# Shaping a minibinder for a Chloroflexota DUF177 protein

The starting design is a 72-residue, three-helix binder set against a DUF177 domain-containing protein from Chloroflexota. Its first helix meets an acidic target loop. Its second and third lie across the target's strands and a neighbouring helix, pairing lysines and arginines with acidic side chains.

Target sequence: MINCTLPMEKQRYSLRTNVGYFFNRPIGFFRDFHAEFPEIFIDPDLNVYNLHSDYRFSRTREGLLLQAQLHGKIEAQCVRCLSIVRISIDTPFEELFFFLERSQEEFDQIIPEDGYIDLGEIFRDYLLLEIPMNYICKPDCKGICVECGQNLNLGECEHTTSRIHFKEA

Starting binder: KIKEIIKSLSEEERAFLAYILHEKLVILRNIIKIYRDELYKRGGTPEEKEILEEMIDIFSKMKRIYRAAMRA

In silico complex, binder last:
């Protein structure tokens, strides 16, 4: 039985979409796509649960427009108590891609010459953007004890409930 | 060129740049969502659809600049 050693990086190909044939199609041509995974790892560091997305590529004058609805659950760490929370995200997004010969700017997204667009990095971007940089699991999060690291939302430790402390005069 | 400028920044400067860009990305994303929803409701003119595409393009470029700042 060999599946128990499956490497994580094999998931990259599952988010590729062939759009190379759009080059010869008129402006406004479109196709709809669907991605659905109970669990998928997106390089370099993101596990996504219940990922699903309906998305459309449409031919523009200079390339393609991507319109997507993205659903998934990801883990976020509270900066106060350090607990890990699984967060459901449901967000629409759009992206523009350019055929190589039409690109004029350094950060233009270029359609690869093999005609495949990999949505992994883009999905990761939008999922992570929905989480604040300083995520707090709840408004009244009590954080951790600075002495022992106890998550104070789960219970008090002896350091936080002590009535005896050497407060200066 | 921009990537080279980002690489030349100190870690503190890149973190500050990333922080500012993240704040702007959140704001611009919300503006795009509202504008798109209004266009869907009433059917946008070709000019309005071009404005939406310009906002999407600016957002996508800012997002990639943000990622370059975070990676360095």
């Amino acid at each position: 039985m060999i599946n128990c050693t499956l490497p994580m990086e094999k998931q990259r190909y599952s988010l590729r979409t062939n759009v190379g044939y759009f080059f010869n199609r008129p402006i406004g041509f479109f196709r709809d796509f669907h991605a659905e995974f109970p669990e998928i790892f997106i390089d370099p560091d993101l596990n996504v649960y219940n990922l699903h997305s309906d998305y459309r590529f449409s031919r523009t004058r200079e390339g393609l427009l991507l319109q997507a609805q993205l659903h998934g659950k990801i883990e976020a760490q509270c900066v106060r108590c350090l607990s890990i929370v699984r967060i459901s995200i449901d967000t629409p997004f759009e992206e523009l891609f350019f055929f190589l010969e039409r690109s004029q700017e350094e950060f233009d997204q270029i359609i690869p010459e093999d005609g495949y667009i990999d949505l992994g990095e883009i999905f990761r971007d939008y999922l992570l953007l929905e989480i604040p940089m300083n995520y707090i699991c709840k408004p009244d999060c009590k954080g951790i004890c600075v002495e022992c690291g106890q998550n104070l939302n789960l219970g008090e430790c002896e350091h936080t409930t002590s009535r005896i402390h050497f407060k200066e005069a | 060129k921009i990537k080279e400028i980002i690489k030349s920044l100190s870690e503190e400067e890149r973190a500050f740049l990333a922080y500012i860009l993240h704040e702007k990305l959140v704001i611009l994303r919300n503006i795009i969502k509202i504008y798109r929803d209004e266009l869907y409701k009433r059917g946008g003119t070709p000019e309005e659809k071009e404005i939406l595409e310009e906002m999407i393009d600016i957002f996508s470029k800012m997002k990639r600049i943000y990622r370059a700042a975070m990676r360095a």

All structures and binding changes here are computed, and none is confirmed by measurement. Each mutant carries one swap in the binder and is compared with the template, the best design so far.

## The binder's N-terminus

Problem: The binder's K1 only grazes the target's E106. In which direction does K1→N push predicted binding?

Solution: Nowhere; it stays about level, so the template stands. N1 makes a backbone hydrogen bond with E106, apparently worth little at this loose end.

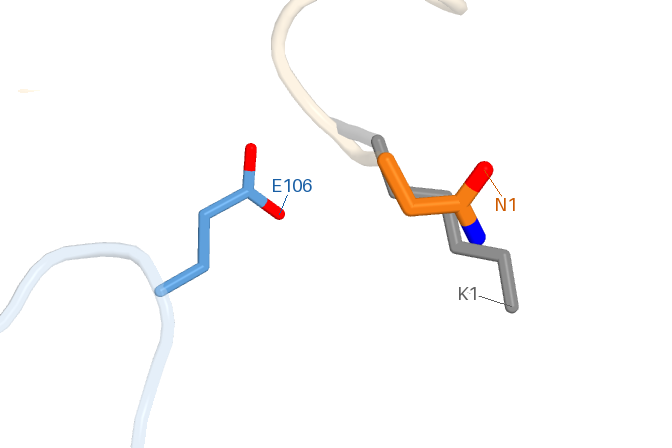
K1→N beside the target's E106, with the old side chain gray, the new one orange and target residues blue. Here and below, any dashes link polar atoms that lie close in one sampled model; the text counts only contacts that most of the models share.

Problem: The binder's K3 makes a backbone hydrogen bond with the target's E106 and rests on F107. Does K3→H bring about stronger predicted binding?

Solution: No; it roughly matches the template. H3 keeps both contacts and adds a further hydrogen bond and packing with E106, to no evident benefit.

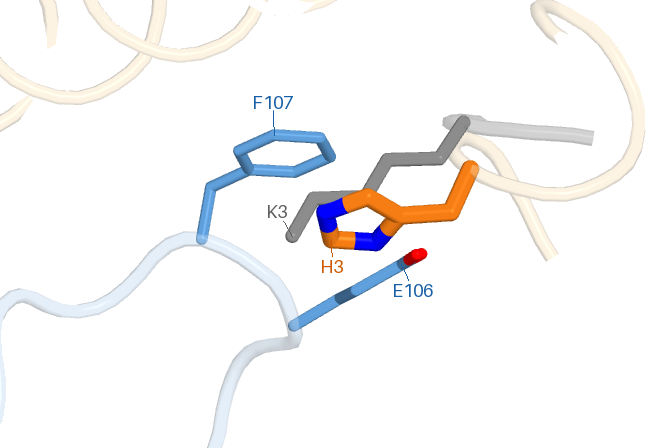
K3→H with the target's E106 and F107.

Problem: Does K3→V, at that same contact with E106 and F107, show enhanced affinity in the model?

Solution: No, comparable. Valine preserves the backbone bond and the F107 contact, suggesting that lysine's charge is dispensable here.

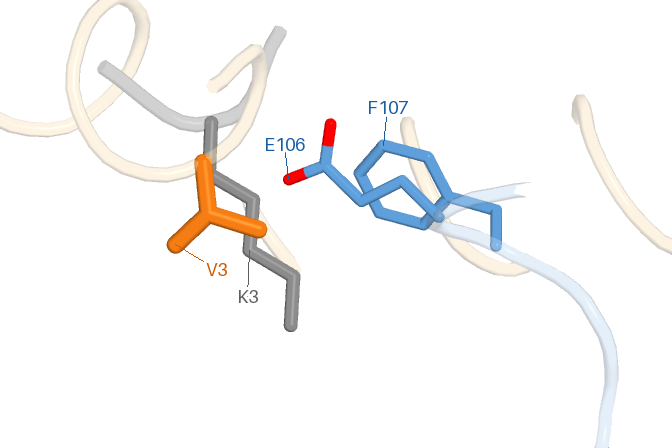
K3→V with the target's E106 and F107.

## Helix 2 and the loop-facing positions

Problem: The binder's V26 brushes the target's L129. Which way does V26→W move computed binding?

Solution: Downward, so valine stays. W26 hydrogen-bonds to the L129 backbone, and the binder's K63 also reaches L129. These gains do not explain the decline, though the large ring may be hard to accommodate.

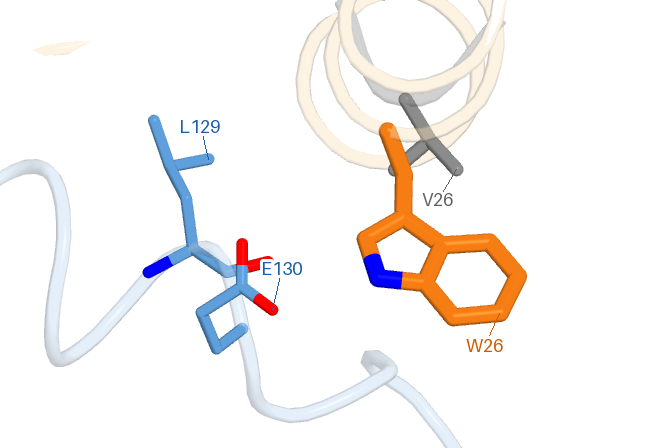
V26→W near the target's L129 and E130.

Problem: The binder's R29 hydrogen-bonds to the target's T91 and P92 backbone, lies against Y126 and forms a salt bridge with E130. Is R29→L predicted to bind more strongly?

Solution: No; it about matches the template, which is retained. Leucine keeps only the Y126 contact, but the binder's K33 picks up a hydrogen bond to T91, perhaps offsetting the loss.

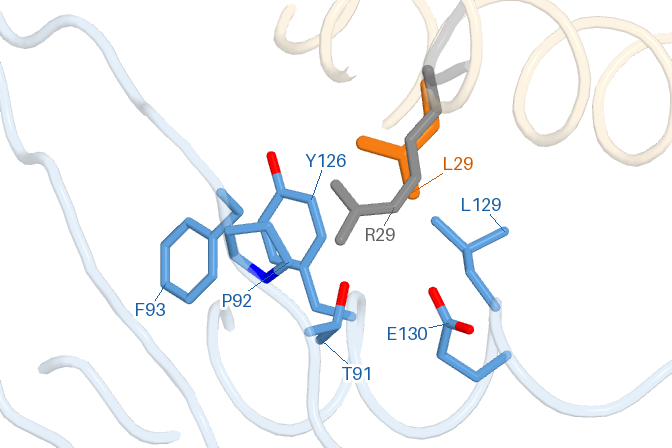
R29→L among the target's T91, P92, Y126 and E130.

Problem: Does K1→S, replacing the lysine that skims the target's E106, enhance modelled affinity?

Solution: No, comparable. Serine is just as distant, so this position probably contributes little. A new contact between the binder's D57 and the target's F98 brings no clear gain.

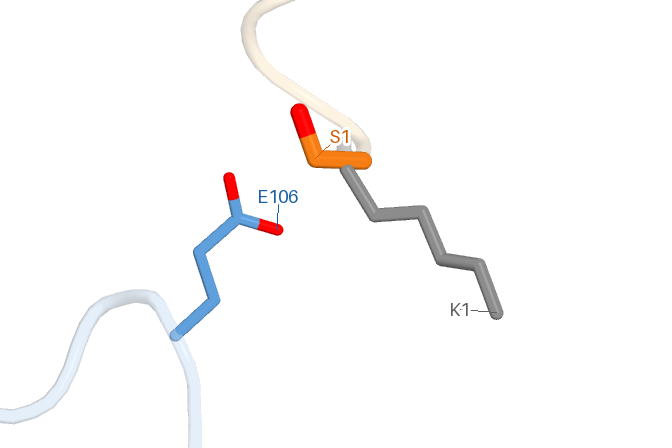
K1→S beside the target's E106.

Problem: The binder's R64 hydrogen-bonds to the target's F107 backbone and leans on F107 and Q109. Where does R64→S send predicted binding?

Solution: It stays put, as does the template. Serine touches only F107, while the binder's L25 gains contact with L129. Arginine's longer reach seems unnecessary.

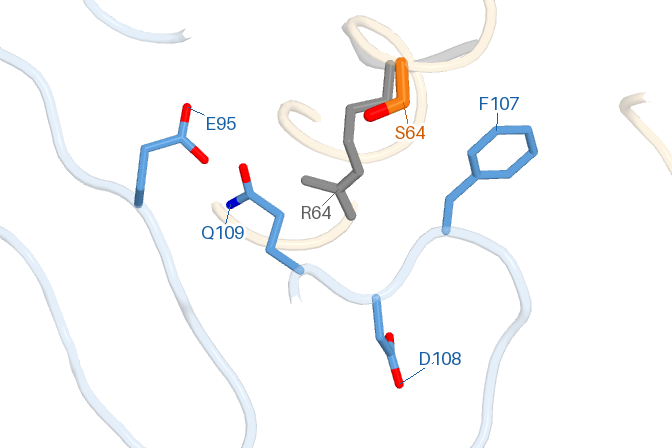
R64→S near the target's F107 and Q109.

## Helix 3 and the acidic surface

Problem: The binder's K63 forms salt bridges with the target's E95 and D125 and presses against D125 and Y126. Does K63→E strengthen computed binding?

Solution: No, it weakens sharply, and the swap is dropped. Both bridges vanish, E63 sits near the like-charged D125, and the binder's R64 loses its bond to F107. Repulsion probably replaces attraction.

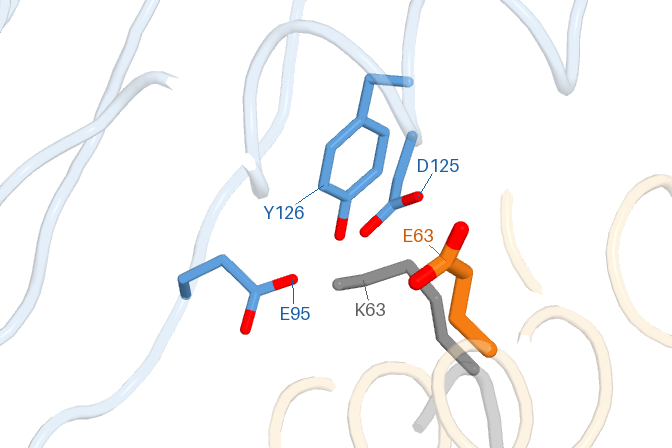
K63→E with the target's E95, D125 and Y126.

Problem: The binder's R71 forms a salt bridge with the target's E121. Does the R71→K mutant show enhanced predicted affinity?

Solution: No, comparable, and arginine stays. K71 has no lasting target contact, so this bridge at the helix's end appears to add little.

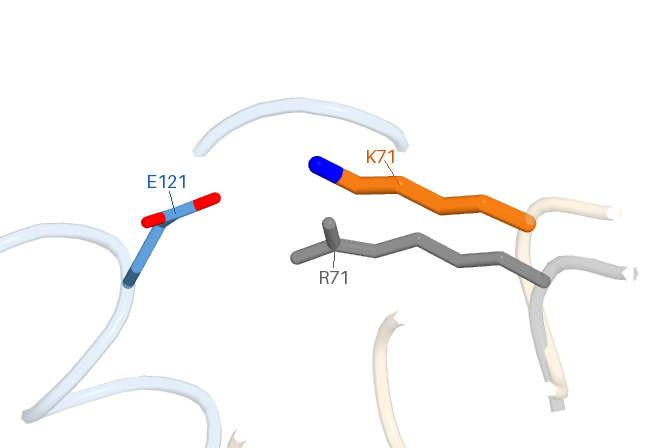
R71→K near the target's E121.

Problem: The binder's K61 lies against the target's E105, F107 and D108, pairing its charge with both acids. In which direction does K61→R push modelled binding?

Solution: Downward, so lysine is kept. Arginine still touches E105 and F107 but makes neither salt bridge, and the binder's K33 loses its bridge to E130. The charge is unchanged, so the broader side chain likely fits this loop less well.

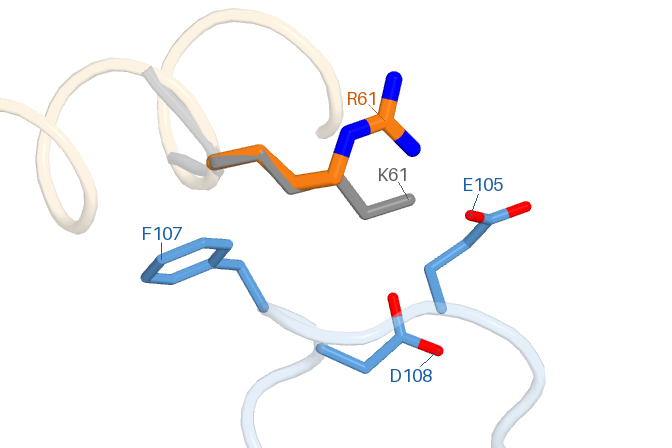
K61→R with the target's E105, F107 and D108.

Problem: Does R64→N, replacing the arginine that bonds to the target's F107 backbone and touches F107 and Q109, bring about stronger predicted binding?

Solution: Yes, and this mutant becomes the template. N64 touches only F107, and the binder's K61 stops resting on D108. Serine made the same lone contact without a gain, so contacts do not explain asparagine's advantage.

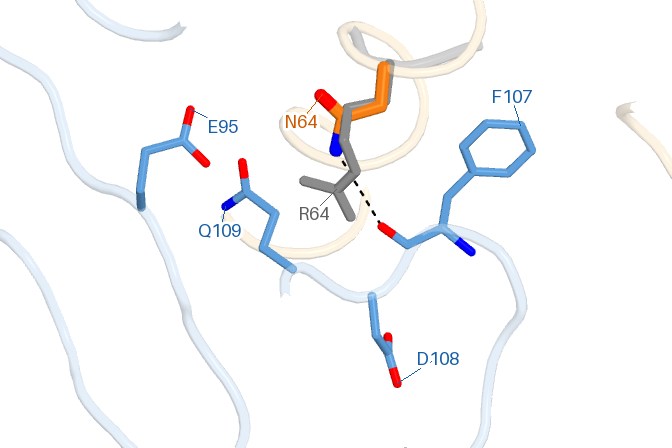
R64→N near the target's F107 and Q109.

Problem: The binder's S60 hydrogen-bonds to the target's E95 and Q109. Does S60→P enhance computed affinity over the new template?

Solution: No, it is greatly diminished, and serine stays. Proline makes no stable target contact, and the binder's R36 and I56 lose their packing against E94, although K3 and H22 gain contacts. Proline lacks serine's hydroxyl and probably distorts the helix too.

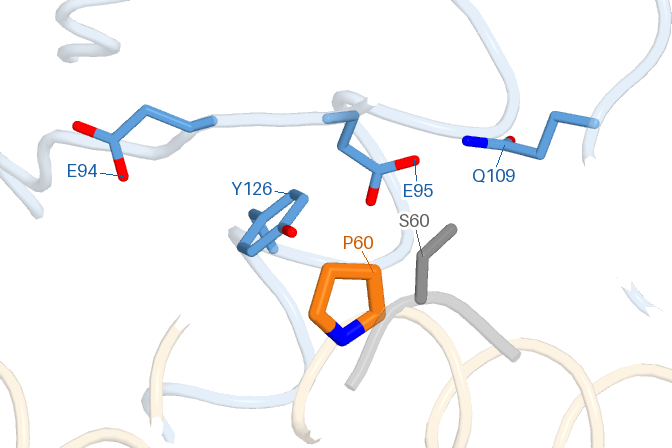
S60→P near the target's E94, E95 and Q109.

## Contacts across the three helices

Problem: The binder's K3 still holds the target's E106 through a backbone bond and touches F107. Which way does K3→S move predicted binding?

Solution: Nowhere much, so K3 remains. Serine keeps the backbone bond and trades the F107 contact for another hydrogen bond to E106. Every residue tried here retains that backbone bond, which may explain the tolerance.

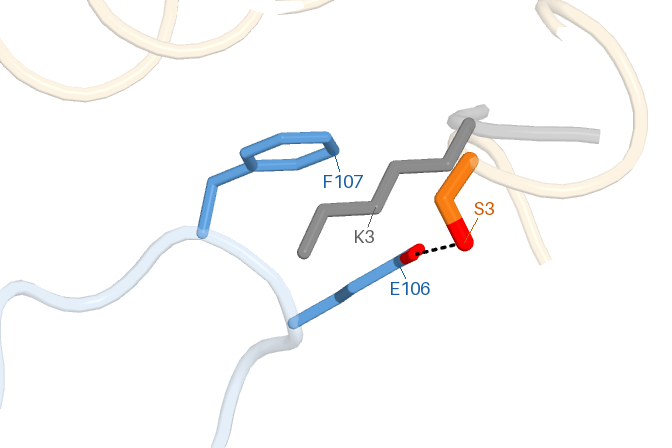
K3→S with the target's E106 and F107.

Problem: The binder's K63 bridges the target's E95 and D125 beside Y126. Does K63→L bring about stronger binding in the model?

Solution: No, it weakens greatly, and the template holds. Leucine touches only Y126, and the binder also loses its S60 bond to Q109 and its K61 bridge to E105. With no repulsive charge introduced, the missing positive charge is the likely cause.

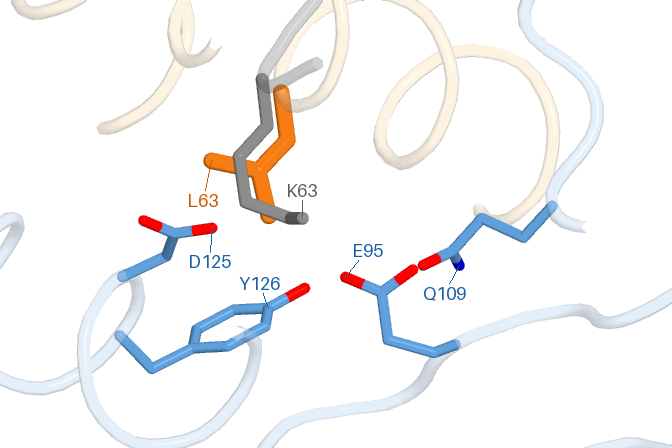
K63→L with the target's E95, Q109, D125 and Y126.

Problem: The binder's R29 engages the target's T91, P92, Y126 and E130. Does the R29→K mutant show enhanced predicted affinity?

Solution: Yes, enhanced, and it becomes the template, carrying N64 along. Lysine keeps all those contacts. The binder's H22 now touches L129 and hydrogen-bonds to the I131 backbone, while R36 leaves P92. The slimmer side chain may let helix 2 settle more favorably.

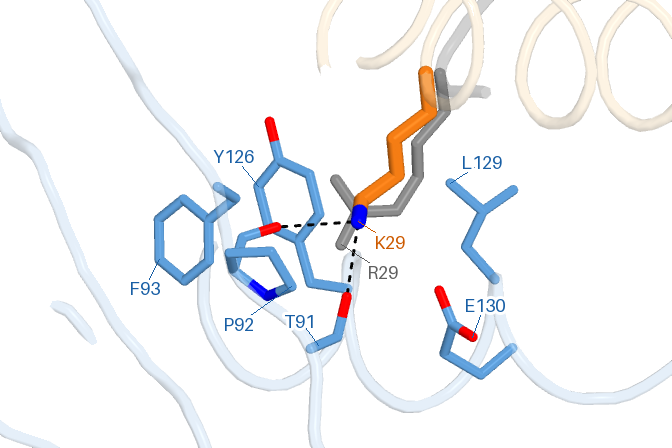
R29→K among the target's T91, P92, Y126 and E130.

Problem: With K29 in place, the binder's K63 still pairs with the target's E95 and D125 and rests on D125 and Y126. Where does K63→L push computed binding on this template?

Solution: Steeply downward, and the swap is discarded. Leucine lies against D125 and Y126 but forms no salt bridges. The binder's Y40 loses its hydrogen bond to Q67, and N64 loses one it makes to the F107 backbone in this template. Packing alone seems unable to replace the charge.

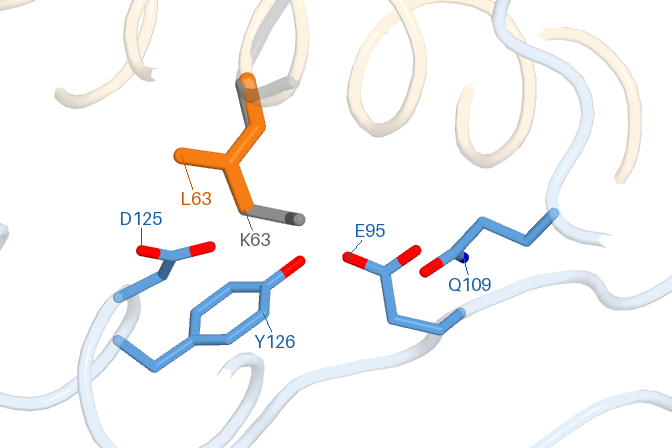
K63→L with the target's E95, D125 and Y126.

## The whole interface

The best design combines R64→N and R29→K. It is predicted to bind far better than the starting design, with a confidently modelled interface.

Final binder: KIKEIIKSLSEEERAFLAYILHEKLVILKNIIKIYRDELYKRGGTPEEKEILEEMIDIFSKMKNIYRAAMRA

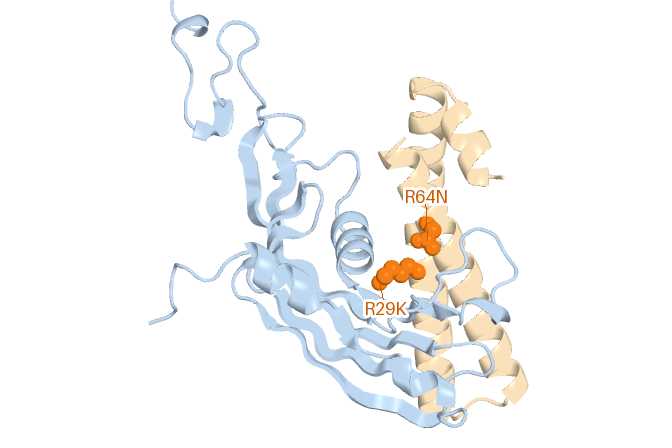
The final complex, with the target pale blue, the binder pale orange and the changed side chains as orange spheres.

The predictions favor a binder that meets this target's acids with well-placed lysines: K63 between the target's E95 and D125, K61 at E105 and D108, and K29 beside E130, T91 and P92. They also favor small polar residues on helix 3, with S60 bonding to the target's E95 and Q109, and N64 against F107. The binder's H22, L25 and V26 cover the target's L129, while I2 and I65 meet F107, though of these only V26 is tested.

Binder positions 1, 3 and 71 tolerate the swaps tried. The changes to avoid, by these predictions, are an acidic or nonpolar residue at 63, proline at 60, arginine at 61 and a bulky tryptophan at 26.